# Designing a minibinder for endonuclease III

The target is bacterial endonuclease III.

Target sequence: MKETQVQKTKRLEEIISRLAPKYPHPITALRFTNSFELLVATVLAAQATDKRVNIVTPTFFPKYNAPAKLLTLGEEKFRTLVSSLNLYKTKSKNILALSKILVEKHHGKVPNIREDLEFLPGVGRKTASVVLANAFHIPAFPVDTHVFRVTRRLGLTNGKNPLEVEKDITALLPEKNWIDAHHYFVFHGREICTAPKPKCSICPLVDICPYTPKNLIPKN

Starting binder: RELDRALRRDLEYLREAFEDFRKQGSREFAEFMSEEFMEYYQGYGGNPEFMRLFREYREYRREFERRQ

Computed backbone of the complex, before any changes:
Amino acid sequence: MKETQVQKTKRLEEIISRLAPKYPHPITALRFTNSFELLVATVLAAQATDKRVNIVTPTFFPKYNAPAKLLTLGEEKFRTLVSSLNLYKTKSKNILALSKILVEKHHGKVPNIREDLEFLPGVGRKTASVVLANAFHIPAFPVDTHVFRVTRRLGLTNGKNPLEVEKDITALLPEKNWIDAHHYFVFHGREICTAPKPKCSICPLVDICPYTPKNLIPKN
Amino acid sequence: RELDRALRRDLEYLREAFEDFRKQGSREFAEFMSEEFMEYYQGYGGNPEFMRLFREYREYRREFERRQ
């Protein structure tokens, strides 16, 4: 017998109630002081860790925390500053290009409209959602690999791609709770419900999780 | 064995996700798929069956990029 939407909603409420005490400050790990810093950090974080990005961005954010300022670095110097990050050549090119668009089309400010964000080089739906939610407090539910894995394993969605997962999960909870739930799933997927060998033996959700086989402390 | 079953489940998932990418793929889905394979690589990078699937994905990804 399949779980109804009402049953899923109630189980999601229970999941959140168990995760919230573990993560009392469910905010992005990326360090930023304004919307432009968040946008840049989020583009840099693609296929990289937040930890690595947070090591790199303090080397230039204090001086270059606005589109016009960042453009004064030029491509070669900016590329060198971010050269320890994966895909840094493409990322540095995209960030300089998006900075130019922000100066020319948006008065040097990051827009708070999804379509305008997604027009920017290197900015897809997930990046736009992160910026909208964390810099502008506009409800969004970004779906990265951790959110995707966790929500599917928990049986909250059968979505086959990030957009379908986003639609399924946002239908189960109020807008005001979307970004916190996103962070709970990110942290849980990073720390407990890992892609290979999820840590089911210490998972606070093990009794309400349909995912099998469970990886309990193996004896083999 | 339990570990063999978990690996089989994960490989089956990755194959299904890869097939969905083939049917409906976008540049954003391609970026997601690359990140997904890297998450599993952390535990399965020494496994020949996983590595064969990962190589198949990388070959398809190159073709996908050429069509874009």

All structures and binding outcomes here are computational predictions, not experimental measurements.

## The second helix and its neighbors

We begin with p.Glu36Asp and p.Glu39Lys in the binder's second helix. Glu36 rests against target Thr145, while Glu39 grazes a patch that includes Thr145, His146 and Arg149. By the model, this variant is far less likely to bind than the starting design, our baseline. It has no reliable placement on the target. Lysine near Arg149 may be repelled, and aspartate has less reach than glutamate.

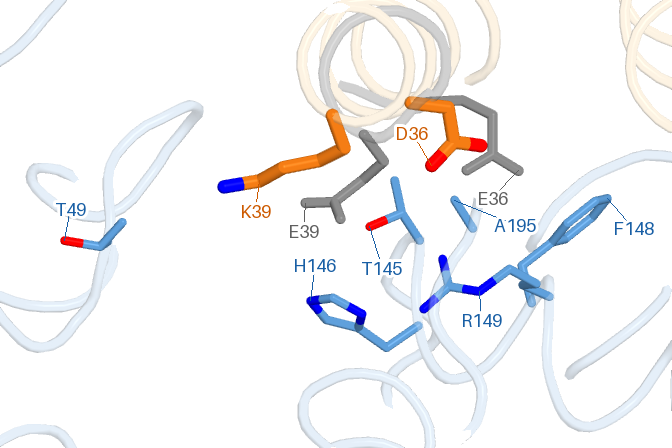
The p.Glu36Asp and p.Glu39Lys variant is laid onto the baseline pose near target Thr145, His146 and Arg149, with old side chains gray, new ones orange and target residues blue. Each close-up shows one of several predicted models, with close polar atoms joined by dashes; some don't hold up in repeat predictions, and the text doesn't count them.

Next come p.Ala6Phe and p.Phe32Lys. Ala6 only brushes target Pro213, but Phe32 nestles against target Asp144, Thr145, Phe148 and Pro162. The predicted chance of binding falls sharply, and the model cannot settle on a pose. I suspect the charged lysine is a poor substitute for a ring lying against phenylalanine and proline.

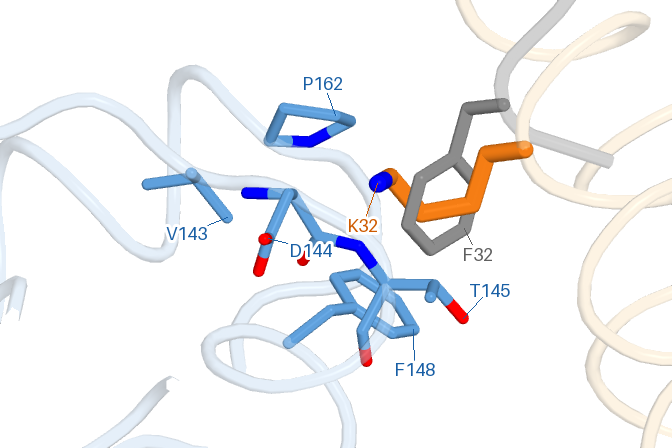
Here p.Phe32Lys is shown with target Asp144, Thr145, Phe148 and Pro162.

What about p.Phe32Gln with p.Tyr44Val? These replace the same ring and a tyrosine that leans on target Pro196. Binding again becomes much less likely in the model, with no dependable pose. Glutamine is neutral, so the trouble may be lost nonpolar surface, at either position.

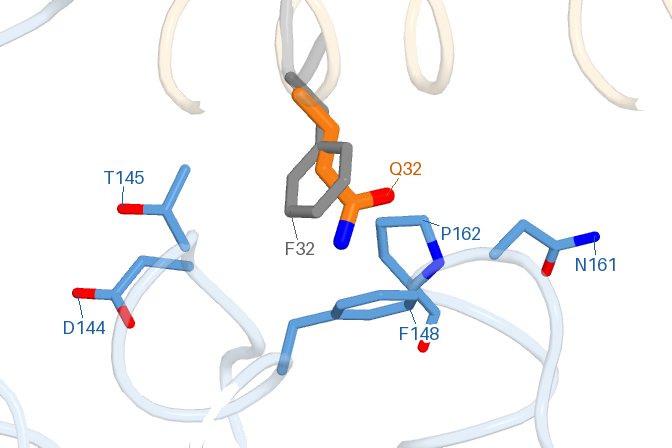
The p.Phe32Gln side chain is laid onto the baseline pose beside target Thr145, Phe148 and Pro162.

Now we try p.Glu16Asp and p.Glu39Leu. Glu16, in the first helix, has no steady partner, and Glu39 lies lightly near target Arg149. The model rates this variant far less likely to bind and cannot place it with confidence. Removing an acid near that arginine could matter, though such faint contacts hardly explain so large a drop.

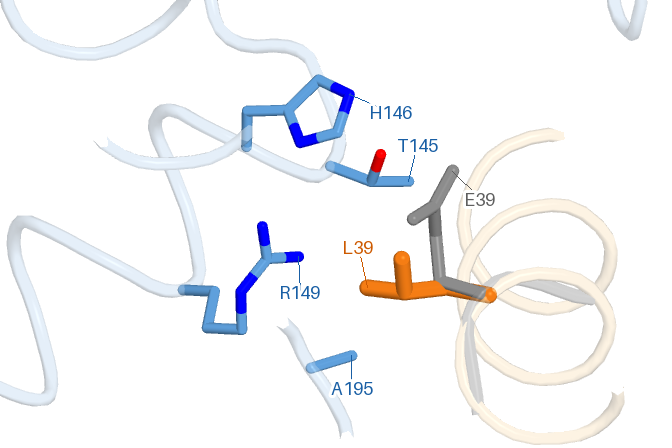
The p.Glu39Leu side chain is laid onto the baseline pose near target Thr145, His146 and Arg149.

We return to p.Phe32Lys, this time with p.Tyr40Ile. Alongside the Phe32 ring on target Phe148, we give up a tyrosine touching target Ala195. Predicted binding is far less likely, and the pose is uncertain. Lysine 32 has now fared badly with different companions, which strengthens the suspicion without isolating it.

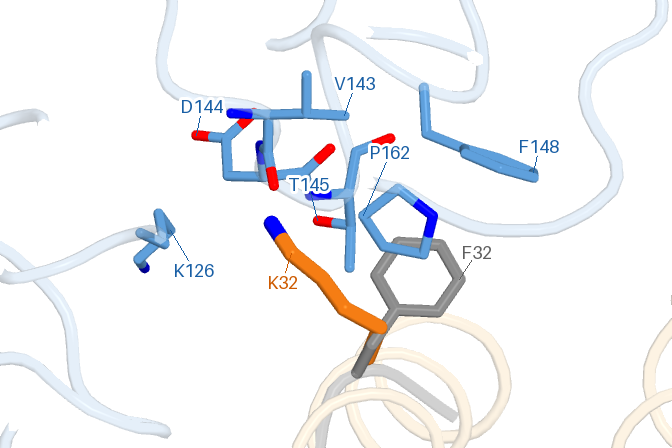
Here p.Phe32Lys is laid onto the baseline pose among target Asp144, Thr145, Phe148 and Pro162.

## Around target Gln47

Consider p.Leu3Ile and p.Ser34Ala. Leu3 sits in a loop with no lasting target contact, and Ser34 just skims target Gln47. By the model, the variant is about as likely to bind as the baseline, which we keep. Ile3 stays clear, Ala34 still skims Gln47, and binder Arg9 loses some contact with target Thr212. These peripheral positions seem to tolerate modest changes.

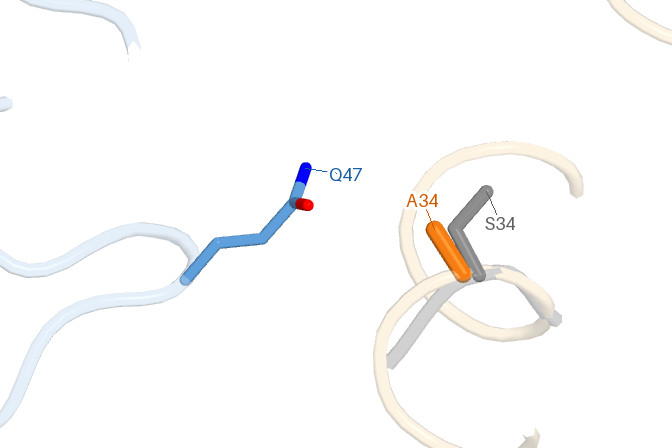
The p.Ser34Ala mutation appears beside target Gln47.

Then we have p.Phe32Trp and p.Glu35His. Phe32 covers the target's Phe148 patch, while Glu35 lies against target Gln47 and hydrogen-bonds to its backbone. This pair makes binding much less likely, by the model, and no convincing pose emerges. Tryptophan may be too bulky, or histidine may fail to replace that hydrogen bond.

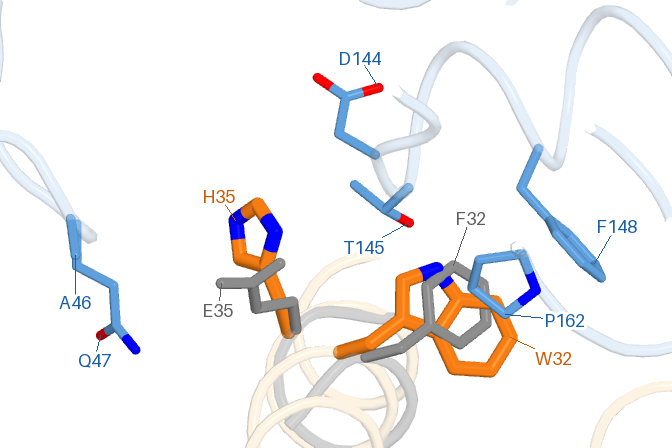
Both p.Phe32Trp and p.Glu35His are shown, with target Gln47, Thr145, Phe148 and Pro162.

## The first helix and the Phe148 patch

Let us turn to p.Arg5Glu and p.Ala17Ile, both in the first helix. Arg5 scarcely reaches target Pro213, and Ala17 has no regular partner. The model finds this variant far more likely to bind, so both mutations enter the baseline.

Glu5 now rests on Pro213, and Ile17 reaches target Phe148. Binder Tyr13 gains contact with target Arg152, binder Glu16 forms a salt bridge to that arginine, and binder Asp20 hydrogen-bonds to target Asn161. Plausibly isoleucine fills space that alanine left open and helps seat the helix, although Glu5 may share the credit.

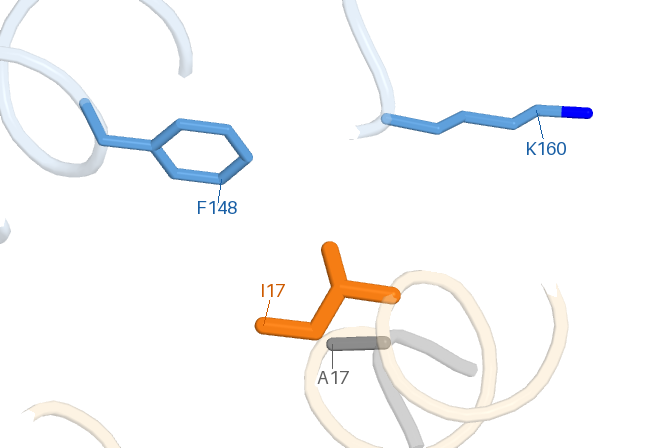
The p.Ala17Ile mutation is shown with target Phe148 and Lys160.

On this baseline we try p.Arg9Ile and p.Phe32Trp. Arg9 lies along target Tyr211 and hydrogen-bonds to the backbone of Thr212, while Phe32 occupies its usual patch. The modeled likelihood of binding drops steeply. Ile9 touches target Pro213 instead, and its side chain cannot make that hydrogen bond. Trp32 keeps the same partners as phenylalanine, so any cost of its size is not evident from the contacts.

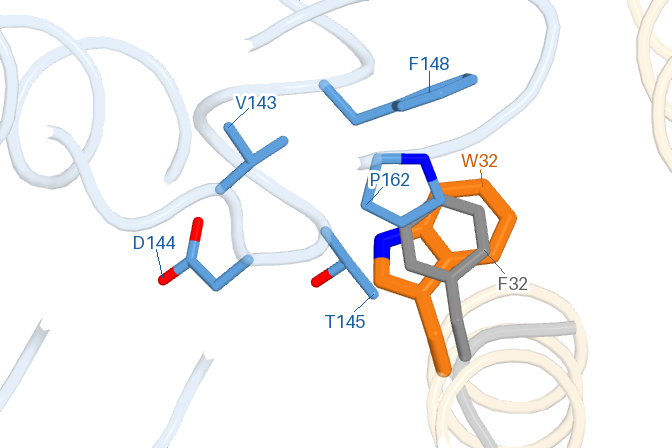
Here p.Phe32Trp is seen against target Asp144, Thr145, Phe148 and Pro162.

Now take two charge reversals, p.Glu2Lys and p.Glu31Lys. These glutamates make only glancing contact with target Pro213 and Gln47, respectively. The variant is less likely to bind, by the model, and we set it aside. Neither lysine holds a target contact. Since the target's binding surface is rich in arginine and lysine, longer-range repulsion is a reasonable guess.

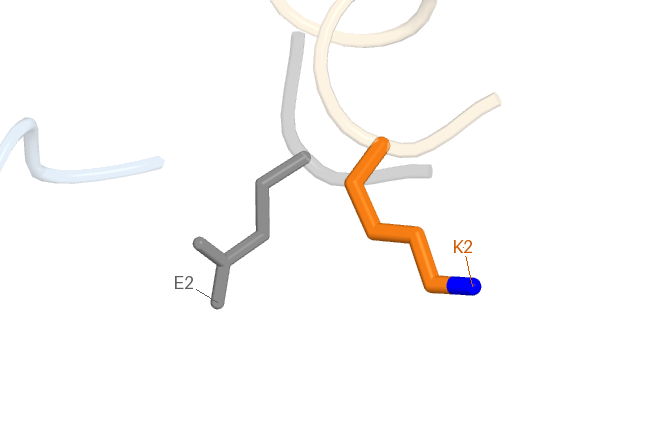
The p.Glu2Lys mutation is shown, with no target residue close enough to draw.

Next are p.Tyr13Met and p.Phe32Ile. Both original rings touch target Phe148, and Tyr13 also meets target Arg152. The predicted chance of binding is essentially unchanged, so the baseline stays.

Ile32 keeps the old partners and adds target Val143, suggesting that this site can accept a nonpolar side chain without a ring. Met13 loses steady contact, and the binder's Glu16 salt bridge and Arg9 backbone hydrogen bond disappear. Meanwhile, binder Ile17 reaches Arg152 and binder Phe29 reaches Phe148. Gains and losses may be cancelling.

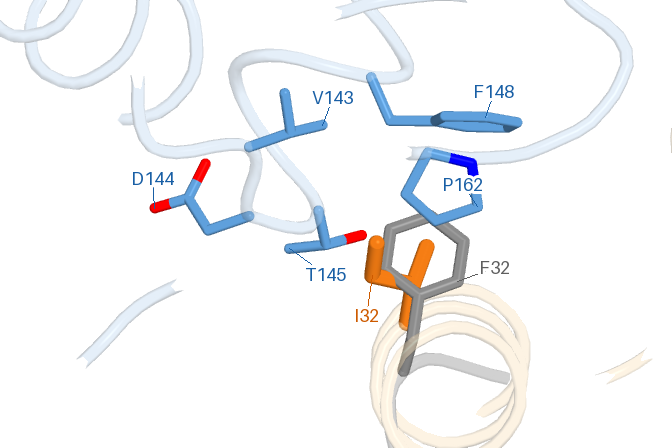
The p.Phe32Ile mutation sits among target Val143, Asp144, Thr145, Phe148 and Pro162.

Now for p.Tyr13Phe and p.Asp20Tyr. Tyr13 lies against target Phe148 and Arg152. Asp20 touches target Lys160 and hydrogen-bonds to Asn161, but sits near the like charge of Glu164. The model sees binding as about equally likely, and neither mutation is kept.

Phe13 preserves the ring's contacts, so the hydroxyl looks dispensable. Tyr20 touches the same loop and hydrogen-bonds to Glu164, and binder Asp10 gains a salt bridge to target Arg153. Perhaps offsetting this, binder Glu36 loses a salt bridge to target Arg149, and binder Tyr40 lets go of target Arg153 and Pro196.

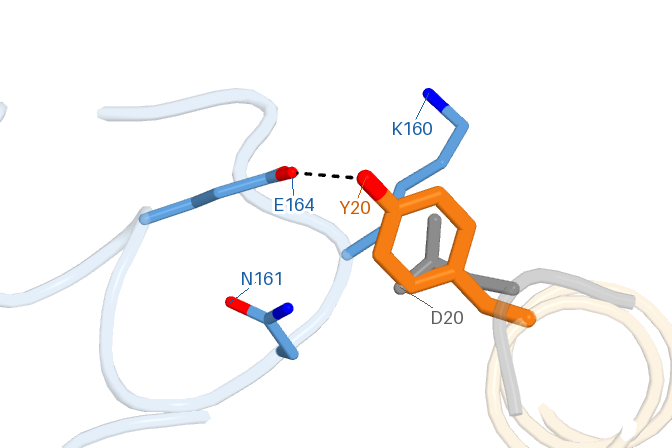
Here p.Asp20Tyr is shown with target Lys160, Asn161 and Glu164.

## Target Thr145 and the flanking surfaces

Back in the second helix, we make p.Ser34Thr and p.Glu36Leu. Ser34 has no steady partner in this baseline, whereas Glu36 touches target Thr145 and pairs with Arg149. Binding becomes more likely, by the model, and we carry both mutations forward.

Thr34 stays off the target, and Leu36 keeps the Thr145 contact. Binder Glu39 now supplies the salt bridge to Arg149, while also touching and hydrogen-bonding to Thr145. The likely advantage is a division of labor: leucine provides nonpolar contact, and an acid one turn away satisfies the arginine. We cannot exclude a contribution from Thr34.

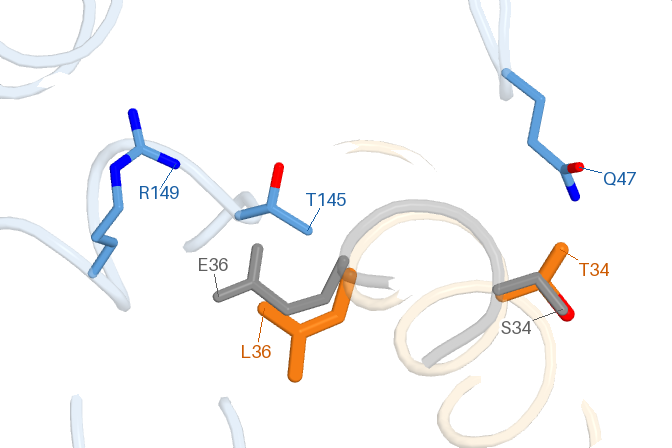
The p.Glu36Leu and p.Ser34Thr mutations appear with target Gln47, Thr145 and Arg149.

Consider now p.Glu5Gln and p.Glu28Arg. Glu5 rests on target Pro213. Glu28 lies against target Gly124 and Arg125, hydrogen-bonding to the backbone of Arg125 and Lys126. In the model this variant is less likely to bind, and we discard it. Gln5 retains its contact, but Arg28 merely brushes target Leu163. A carboxylate suits exposed backbone NH groups at the start of a helix, so losing it is the likelier cause.

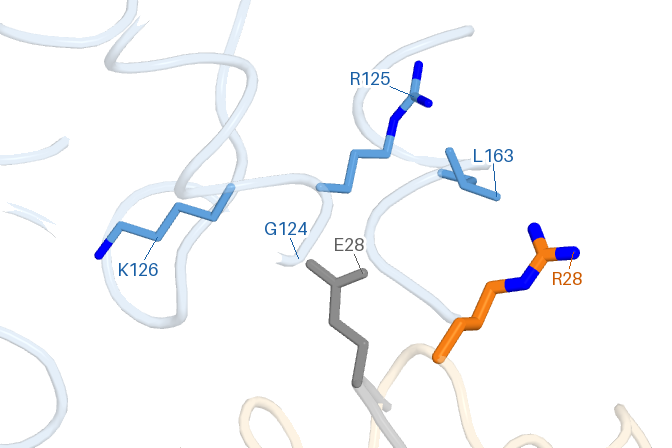
The p.Glu28Arg mutation is shown with target Gly124, Arg125, Lys126 and Leu163.

Here are p.Ile17Gln and p.Gln24Tyr. Ile17 contacts target Phe148 and Lys160, while Gln24, in a loop, grazes target Asn161 and Glu164. By the model, this variant is much less likely to bind.

Gln17 keeps only Phe148, and Tyr24 finds no stable partner. Binder Thr34 now touches target Gln47, but binder Glu16 loses target Arg152 and Lys160, and binder Asp10 loses its hydrogen bond to target Tyr211. This fits the idea that a sizable nonpolar residue at 17 steadies the first helix, though the loop mutation may matter too.

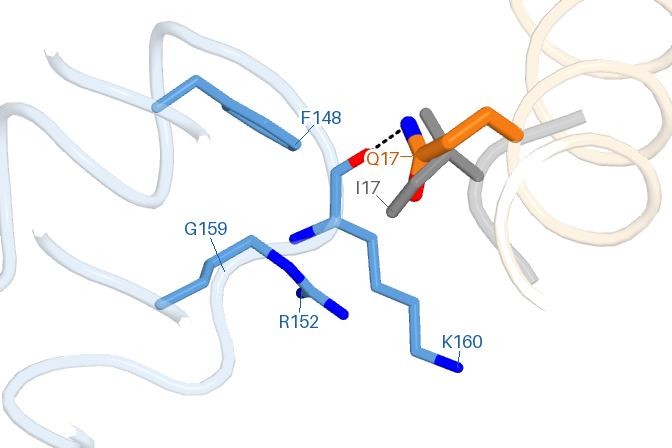
Here p.Ile17Gln is seen with target Phe148, Arg152, Gly159 and Lys160.

## What the target asks of a binder

Our best design carries p.Arg5Glu, p.Ala17Ile, p.Ser34Thr and p.Glu36Leu. It has a confidently modeled interface and is predicted to be far more likely to bind than the start.

Final binder: RELDEALRRDLEYLREIFEDFRKQGSREFAEFMTELFMEYYQGYGGNPEFMRLFREYREYRREFERRQ

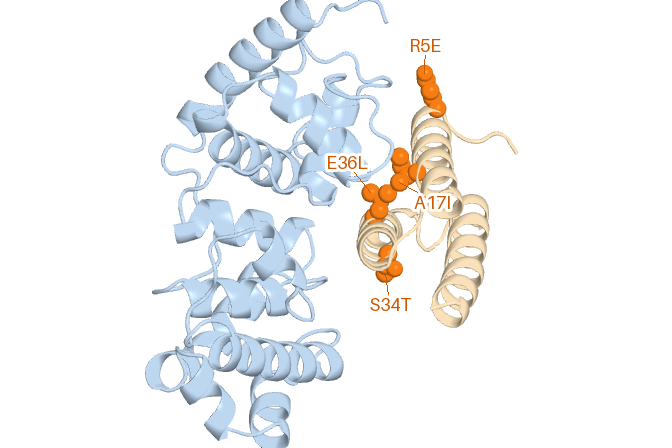
The final complex shows the target in pale blue, the binder in pale orange and the mutated side chains as orange spheres.

The predictions favor a nonpolar center around target Phe148, Pro162 and Thr145. On the binder, that means phenylalanine or perhaps isoleucine at 32, isoleucine at 17 and leucine at 36, with a ring at 13 preserving contact with Phe148.

Around that center, they favor acids: binder Glu16 for target Arg152, Glu39 for Arg149, and Glu28 for the backbone of Arg125 and Lys126. At the edges, the favored design keeps binder Arg9 and Asp10 by target Tyr211 and Thr212, Glu35 by Gln47, and Tyr40 and Tyr44 by Pro196.

Because the mutations came in pairs, these preferences remain inferences. Still, the predictions argue against lysine, glutamine or tryptophan at binder position 32, against glutamine at 17, and against turning the binder's acids into bases opposite this positively charged surface.